Mutating an antibody Fv against a cyanobacterial glutaredoxin

The target was glutaredoxin from Cyanobacteriota: MLDFLNPLLNRHPERVKANVELYTWQTCPYCIRAKILLWWKGVNFTEYKIDGDAAARAKMAERANGRRTVPQIFINNQHIGGCDDLYQLDTQSQLDPLLAQAAI

The starting Fv, numbered sequentially along each chain, was: VH: QVQLVQSGAEVKKPGASVKVSCKASGYTFTRYPMNWVRQATGQGLEWMGWIANERGLTGYAQKFQGRVTMTRNTSISTAYMELSSLRSEDTAVYYCARDLLPPPLHNLGYWGQGTTVTVSS VL: QSVLTQPPSVSAAPGQKVTISCSGSSSNDGGDFVSWYQQLPGTAPKLLIYDNDKRPSGIPDRFSGSKSGTSATLGITGLQTGDEADYYCGTNDSKNLLLAVFGGGTKLTVL

The two are predicted to dock like this:
Amino acid sequence: MLDFLNPLLNRHPERVKANVELYTWQTCPYCIRAKILLWWKGVNFTEYKIDGDAAARAKMAERANGRRTVPQIFINNQHIGGCDDLYQLDTQSQLDPLLAQAAI
Amino acid sequence: QVQLVQSGAEVKKPGASVKVSCKASGYTFTRYPMNWVRQATGQGLEWMGWIANERGLTGYAQKFQGRVTMTRNTSISTAYMELSSLRSEDTAVYYCARDLLPPPLHNLGYWGQGTTVTVSS
Amino acid sequence: QSVLTQPPSVSAAPGQKVTISCSGSSSNDGGDFVSWYQQLPGTAPKLLIYDNDKRPSGIPDRFSGSKSGTSATLGITGLQTGDEADYYCGTNDSKNLLLAVFGGGTKLTVL
């Protein structure tokens, strides 16, 4: 379904220079919502699907300041938070500048 | 502030076409698709389709496929909805609407004032 | 396609609380996220609630939303005569962005 949406998405992958990572569960609606925003921006993110993997969840929590819920989103190794945090950055016009910055 | 200002009321005969305009201001027009929703008198809301304003790509509800054409002119931040082969049941108020937040998830946070289209002999 | 079912009408006295339900026809494709719209007579719809329970700026907190399974609820407390309107739920289905579906609407009468 998400690949099916590509013709209607307003994607500009050439504007994205950041390294973006997500920890997700495959069927989590908030994980899907976060991926939709990133696809809308043209991001080729790395997704870690961690369904039922306690070791992967613990590794995520270590990076995410103890947060154990999904999604958890990182841009250039900066912990952004979850779906609502990502959407808030975009509402404040702060997401596009972050995505335009290359990783060190 | 976001504003959507639509063209004025139209009276049409059956078999004609109507083209409703929606001029957007207060935001970057190409960042958001435009949705079109209609409402016949005393009836509910009916989603007609949307247009991705930057690329001009469209998606139409099945009921209107073949009769509706949605276009835009990005230089004047204006979206258009044209409905052809009009019938009396097309008498309705036609709204343009924009999503509250990107991406387009159908949370229609901003609405035009509506354009009444009357189809009568 | 999802079908969103609402009661055709509800009523309550000024100052009271009312709830309006919206239920989907399928748990697989309907109603992951539900929006609510108020339509006062002769006006365009106004978004009251999105993503099940979030309020856009300017919507007072006496309007609330919730969702459990395929059923969503709009709650209105402290009813005012100005709340007399039609209320629509809408689908915000993250899996099917090409479909927008509205419920049939609920007429709220403030007695």
């Amino acid at each position: 379904m998400l690949d099916f949406l590509n013709p209607l998405l307003n994607r500009h992958p050439e504007r994205v220079k950041a390294n973006v990572e997500l920890y997700t569960w495959q069927t989590c609606p908030y994980c899907i919502r976060a991926k939709i925003l990133l696809w809308w921006k043209g991001v080729n993110f790395t997704e870690y699907k961690i369904d039922g993997d306690a070791a992967a969840r613990a590794k995520m929590a270590e990076r995410a300041n103890g947060r154990r819920t999904v999604p958890q989103i990182f841009i250039n190794n900066q912990h952004i938070g979850g779906c609502d945090d990502l959407y808030q950055l975009d509402t404040q016009s702060q997401l596009d500048p972050l995505l335009a910055q290359a990783a060190i | 502030q976001v504003q959507l200002v639509q063209s004025g009321a139209e009276v049409k005969k059956p078999g004609a076409s109507v083209k409703v305009s929606c001029k957007a201001s207060g935001y970057t027009f190409t960042r958001y698709p435009m949705n079109w929703v209609r409402q016949a008198t005393g009836q509910g809301l009916e989603w007609m389709g949307w247009i991705a304003n930057e690329r001009g790509l469209t998606g139409y509800a099945q009921k209107f496929q073949g009769r509706v054409t949605m276009t835009r002119n990005t230089s004047i931040s204006t979206a258009y909805m044209e409905l052809s082969s009009l019938r009396s049941e097309d008498t309705a108020v036609y709204y343009c609407a924009r999503d509250l937040l990107p991406p387009p998830l159908h949370n229609l946070g901003y609405w035009g004032q509506g354009t009444t289209v009357t189809v009568s002999s | 396609q999802s079908v969103l079912t609402q009661p055709p009408s509800v009523s309550a006295a000024p100052g009271q609380k009312v709830t309006i339900s919206c239920s989907g026809s399928s748990s697989n494709d309907g109603g992951d996220f539900v929006s609510w719209y108020q339509q006062l007579p002769g006006t365009a719809p106004k978004l009251l609630i999105y993503d099940n329970d979030k309020r856009p700026s300017g919507i007072p907190d006496r309007f609330s939303g919730s969702k459990s399974g395929t059923s969503a609820t709009l709650g209105i407390t402290g009813l005012q005569t100005g709340d007399e309107a039609d209320y629509y739920c809408g689908t915000n289905d993250s899996k099917n962005l090409l479909l927008a579906v509205f419920g049939g609407g609920t007429k709220l009468t403030v007695l």

All structures and binding outcomes here were predicted by computer, not measured.

The first design, heavy T30Y + light F33D + light D51V, was predicted to diminish binding, so the starting Fv remained the baseline. Light Phe33 had rested against target Pro29, Tyr30 and Arg33, light Asp51 had formed a salt bridge with that arginine, and heavy Thr30 had no steady contact. The mutant could not be placed reliably. Removing both an aromatic ring and a salt bridge around target Arg33 was a plausible cause, though the mutations were not separated.

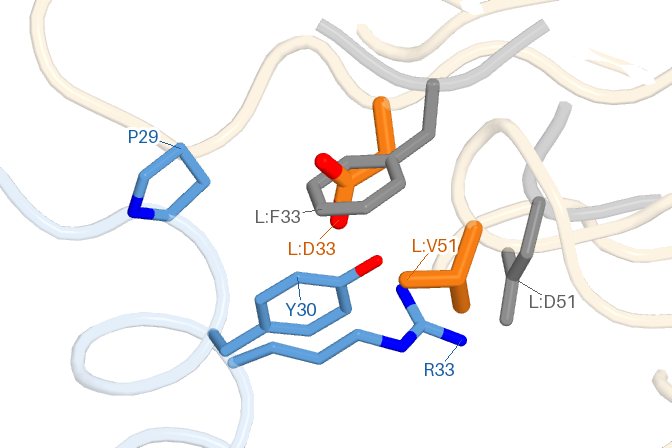
Light F33D and light D51V beside target Pro29, Tyr30 and Arg33, with old side chains in gray, new ones in orange and target residues in blue. Each close-up shows one of several predicted models, with close polar atoms joined by dashes; some don't hold up in repeat predictions, and the text doesn't count them.

Light G31R gave a large predicted gain and became the baseline. Neither glycine nor arginine held a steady contact there, but the binding pose shifted. Heavy Arg31 gained a hydrogen bond to the backbone of target Asp90, heavy Arg55 gained one to target His12, and heavy Ala52 met target Trp40, while some packing on target Pro7 and Leu8 disappeared. The benefit therefore seemed indirect.

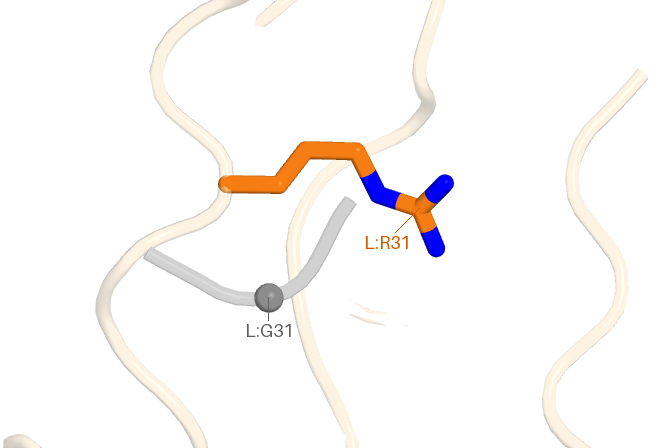
Light G31R, with the old binder laid onto the new pose and no target residue close enough to draw.

With heavy P104F, the result was a predicted loss. This CDR-H3 proline had lain against target Trp40, and phenylalanine kept that contact while also reaching target Ile36 and Trp39. The extra contacts did not explain the loss; perhaps proline's constrained backbone helped shape the loop.

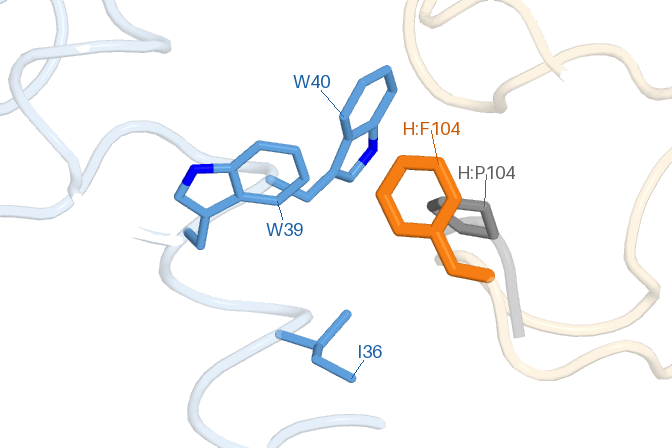
Heavy P104F with target Ile36, Trp39 and Trp40.

Heavy P33F was predicted to diminish binding sharply. Both side chains touched target Trp40 from CDR-H1, but in the mutant heavy Ala52 lost that tryptophan, and heavy Arg31 lost its hydrogen bond and salt bridge to target Asp90. A new salt bridge from light Lys54 to target Asp84 did not compensate. The larger ring probably disturbed a close fit.

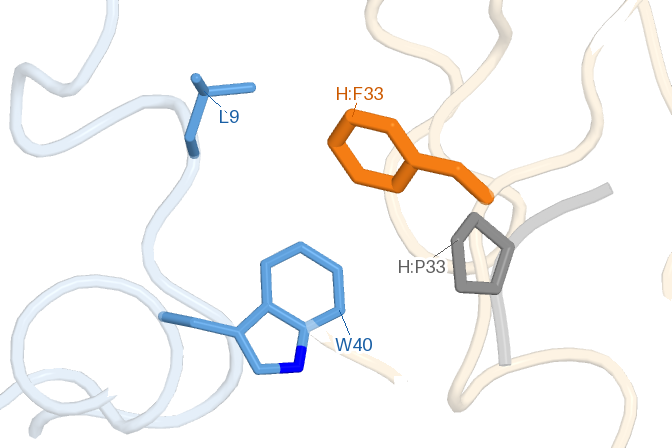
Heavy P33F near target Leu9 and Trp40.

Light S27Q left predicted binding about the same and was not kept. Neither polar side chain engaged the target steadily from this CDR-L1 position, consistent with the neutral result.

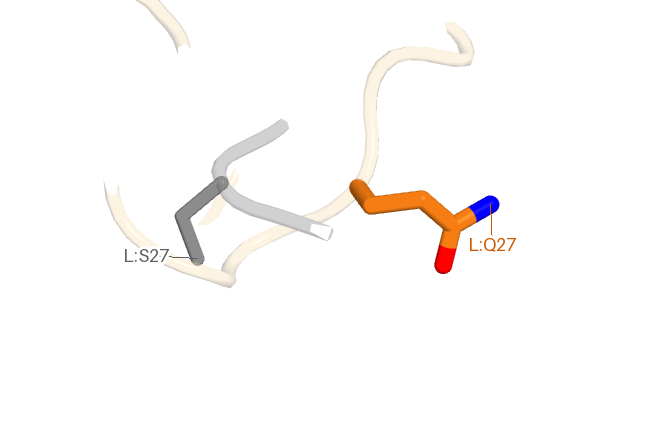
Light S27Q, with the old binder overlaid on the new pose and no target residue within drawing range.

A large predicted loss followed heavy R31Y + heavy N107D + light D29E. Heavy Arg31 had paired with target Asp90, despite sitting near the like charge of target Lys41. Heavy Asn107 had only grazed target Arg33, as light Asp29 had target Met1. No dependable model of the new complex emerged. Tyrosine could not replace the salt bridge, which made it one suspect, but any of the three mutations could have contributed.

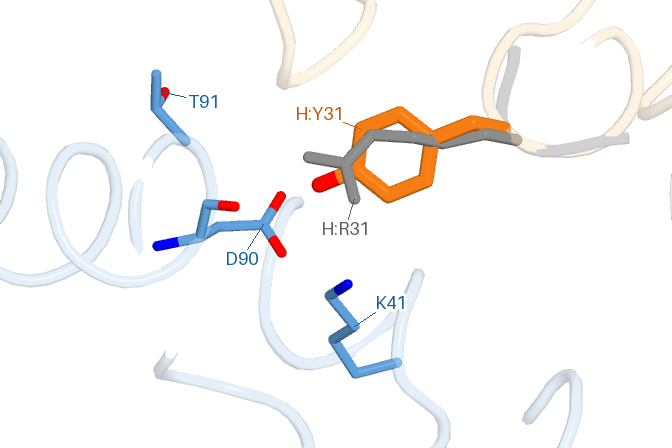
Heavy R31Y, with the variant laid onto the earlier pose, beside target Lys41, Asp90 and Thr91.

Light L97P was predicted to boost binding and joined light G31R in the baseline. This CDR-L3 position traded contact with target Phe4 for target Ile32. Neighbouring light Leu98 picked up target Ile36 and heavy Trp50 reached target Trp39, although heavy Arg31 lost its backbone hydrogen bond to target Asp90. Proline may have set the loop in a shape that suited this hydrophobic helix face.

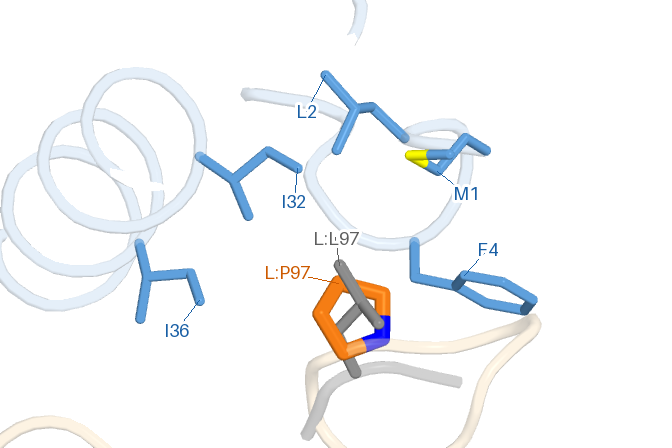
Light L97P among target Met1, Leu2, Phe4, Ile32 and Ile36.

Heavy L57R + heavy P102I + light K95S produced a steep predicted loss. Heavy position 57 moved from target Trp39 to Pro7, heavy position 102 stayed against target Trp40, and light position 95 remained marginal, near target Phe4. Heavy Trp50 and light Leu98 also let go of target Trp39, despite new packing elsewhere on target Ile36 and Trp40. Uncovering target Trp39 or loosening CDR-H3 could have been responsible; this design could not distinguish them.

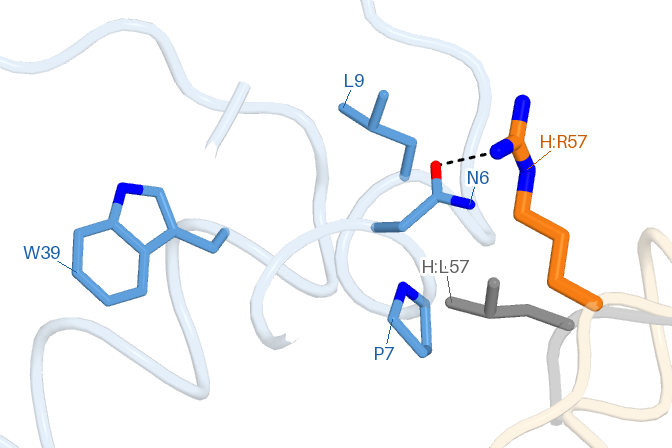
Heavy L57R with target Asn6, Pro7, Leu9 and Trp39.

Predicted binding was essentially unchanged by light N28M, so the baseline stood. Neither asparagine nor methionine had a steady target partner. Light Arg31 gained a contact with target Thr27, to no evident advantage.

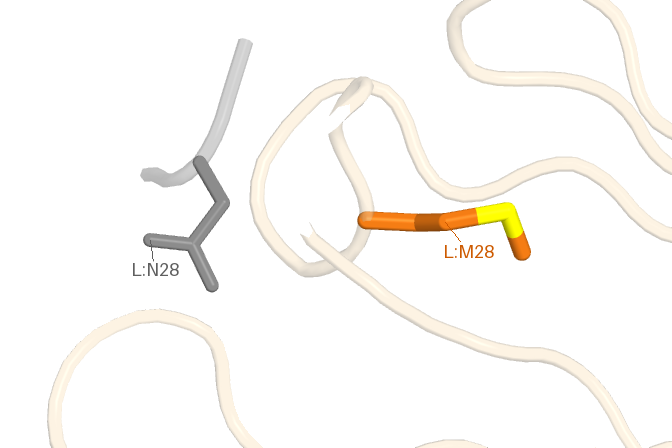
Light N28M, with the old binder placed on the new pose and no target residue near enough to show.

Heavy N107G was predicted to diminish binding greatly. The asparagine had only brushed target Arg33, and glycine made no steady contact, yet the pose changed. Heavy Leu105 came away from target Arg33 and Tyr87, heavy His106 took up contacts with both, and heavy Trp50 lost target Trp39. Heavy Asn107 may have supported a CDR-H3 conformation that flexible glycine could not maintain.

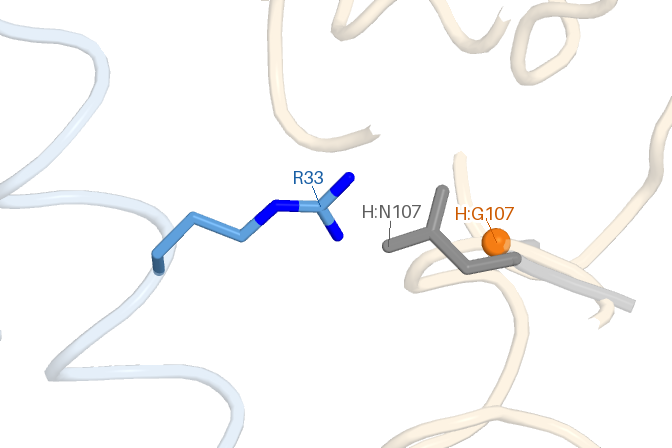
Heavy N107G beside target Arg33.

Heavy E54D + heavy R55S + light L98F brought a predicted gain, and all three were carried forward. In CDR-H2, heavy Glu54 had formed a salt bridge with target Arg15; the shorter aspartate paired with target Arg11 instead, and both hydrogen-bonded to and packed against target His12. Heavy Ser55 gave up the arginine's hydrogen bonds to target His12 and the Arg11 backbone, and simply leaned on target Arg11.

Light Phe98 retained the leucine's contacts with target Phe4, Ile36 and Trp39, dropped target Leu5, and added target Leu8 and Trp40. An aromatic ring plausibly suited this aromatic-rich patch, but the credit belonged to the combination. Elsewhere, heavy Trp50 switched from target Trp39 to Trp40, and heavy Arg31 recovered its hydrogen bond to target Asp90.

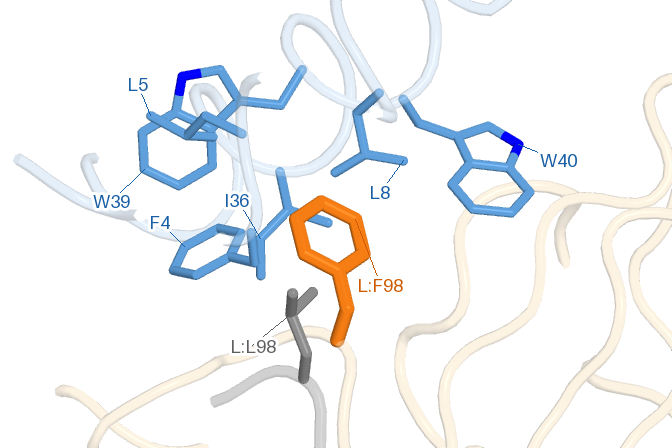
Light L98F among target Phe4, Leu5, Leu8, Ile36, Trp39 and Trp40.

For heavy A52S, the prediction was a loss. Serine preserved alanine's contact with target Trp40 and added a hydrogen bond to target Asn10. However, heavy Asp54 swapped target Arg11 for Arg15 and stopped packing against target His12, while heavy Leu57 lost target Pro7. The new hydroxyl seemed to come at the cost of the surrounding loop's fit.

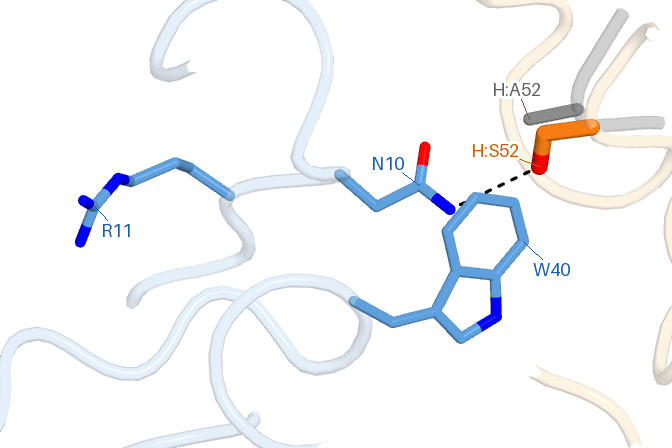
Heavy A52S with target Asn10, Arg11 and Trp40.

Heavy P102I, now on its own, led to a large predicted loss. The proline had made only glancing contact with target Trp40 and Asp90, and the mutant had no trustworthy pose. That suggested a role in shaping CDR-H3, and this mutation may also have hurt the earlier triple mutant containing it.

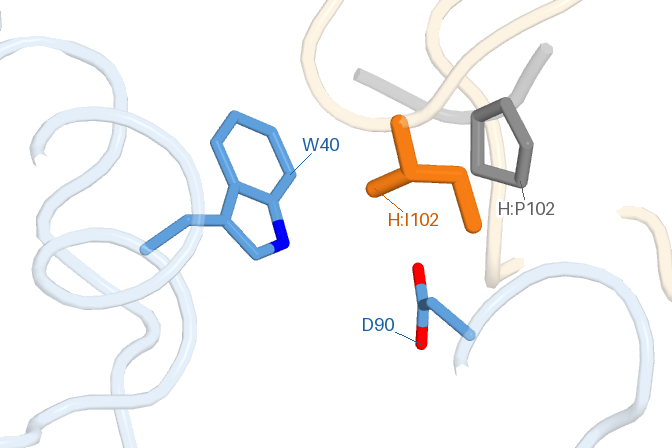
Heavy P102I near target Trp40 and Asp90.

Heavy L57K + light K95N + light P97L was predicted to diminish binding markedly. Heavy Leu57 had nestled against target Pro7, Leu8 and Arg11, whereas lysine scarcely reached target Leu9 and Asn10. Light position 95 lost its faint contact with target Phe4, and the restored light Leu97 kept target Ile36 but not Phe4. Light Phe98 also lost target Phe4 and Trp39. Placing a positive charge near target Arg11 and undoing the helpful proline were both plausible causes.

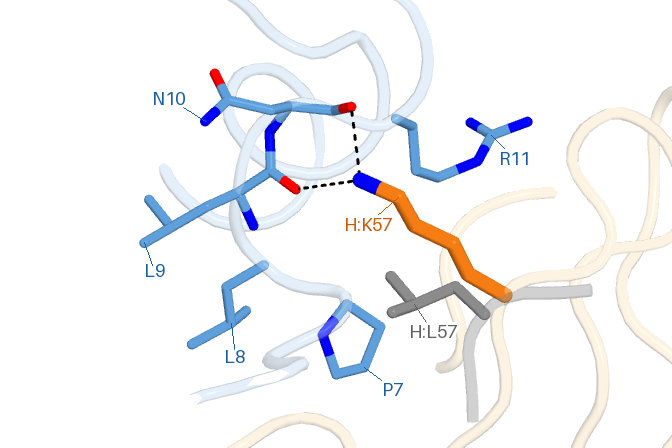
Heavy L57K alongside target Pro7, Leu8, Leu9, Asn10 and Arg11.

The combination heavy L105F + light D29P + light G30A also gave a large predicted loss. Heavy Phe105 touched target Arg33, Ile36 and Tyr87, just as leucine had. Light position 29 lost its slight contact with target Thr27, and light position 30 skimmed target Thr27 instead of Pro29. Further away, heavy Leu57 lost target Pro7 and Leu8, and heavy Arg31 lost its hydrogen bond to target Asp90. Extra bulk in CDR-H3 or a stiffer CDR-L1 might have strained the fit.

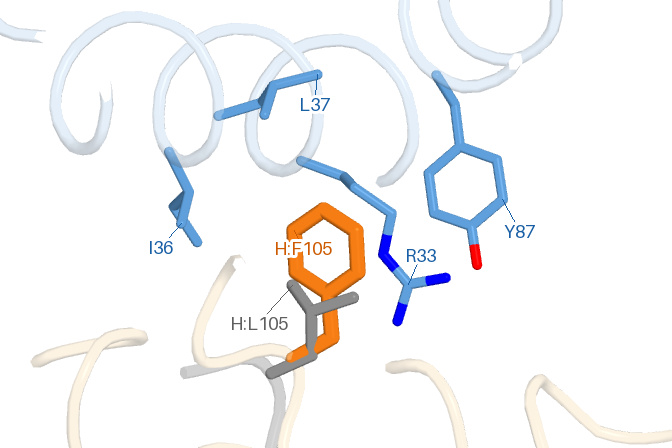
Heavy L105F with target Arg33, Ile36, Leu37 and Tyr87.

Light D51Q was predicted to diminish binding severely. The CDR-L2 aspartate's salt bridge with target Arg33 gave way to marginal contacts with target Tyr30 and Arg33, and heavy Asp54 lost its packing on target His12. Glutamine is polar but neutral, so the negative charge probably mattered, consistent with the earlier design containing light D51V.

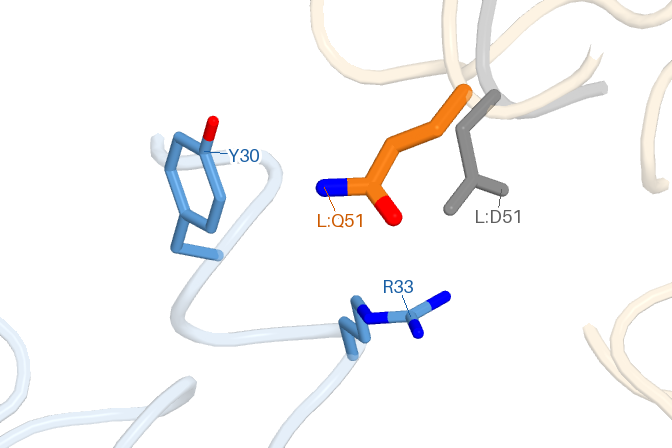
Light D51Q beside target Tyr30 and Arg33.

The best design overall carried heavy E54D + heavy R55S + light G31R + light L97P + light L98F, with a confidently modelled interface and a large predicted gain over the start: VH: QVQLVQSGAEVKKPGASVKVSCKASGYTFTRYPMNWVRQATGQGLEWMGWIANDSGLTGYAQKFQGRVTMTRNTSISTAYMELSSLRSEDTAVYYCARDLLPPPLHNLGYWGQGTTVTVSS VL: QSVLTQPPSVSAAPGQKVTISCSGSSSNDGRDFVSWYQQLPGTAPKLLIYDNDKRPSGIPDRFSGSKSGTSATLGITGLQTGDEADYYCGTNDSKNPFLAVFGGGTKLTVL

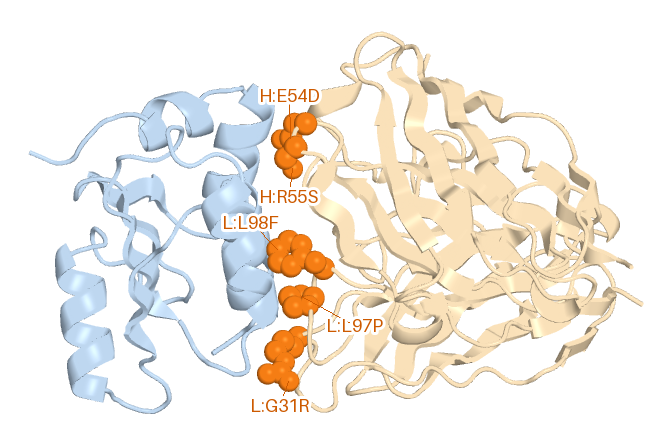
The whole final complex, with the target in pale blue, the binder in pale orange and side chains that differ from the start as orange spheres.

Taken together, the predictions favored close hydrophobic packing on the target helix bearing Ile36, Trp39 and Trp40. Compact heavy Pro33, Ala52, Pro103 and Pro104 surrounded target Trp40 together with heavy Trp50. Light Pro97 and aromatic light Phe98 spanned from that helix to target Phe4, heavy Leu57 covered target Pro7 and Leu8, and heavy Leu101 and Leu105 met target Tyr87.

Around that core they favored complementary charges: acidic light Asp51 for target Arg33, with light Phe33 packed alongside, acidic heavy Asp54 for target Arg11, and basic heavy Arg31 for target Asp90. Arginine was also preferred at light position 31, where it ultimately hydrogen-bonded to the backbone of target Gln26. They disfavored neutralizing light Asp51, making heavy Ala52 polar, putting bulkier residues in place of heavy Pro33, Pro102 or Pro104, and trimming heavy Asn107 to glycine, even where the original residue hardly touched the target.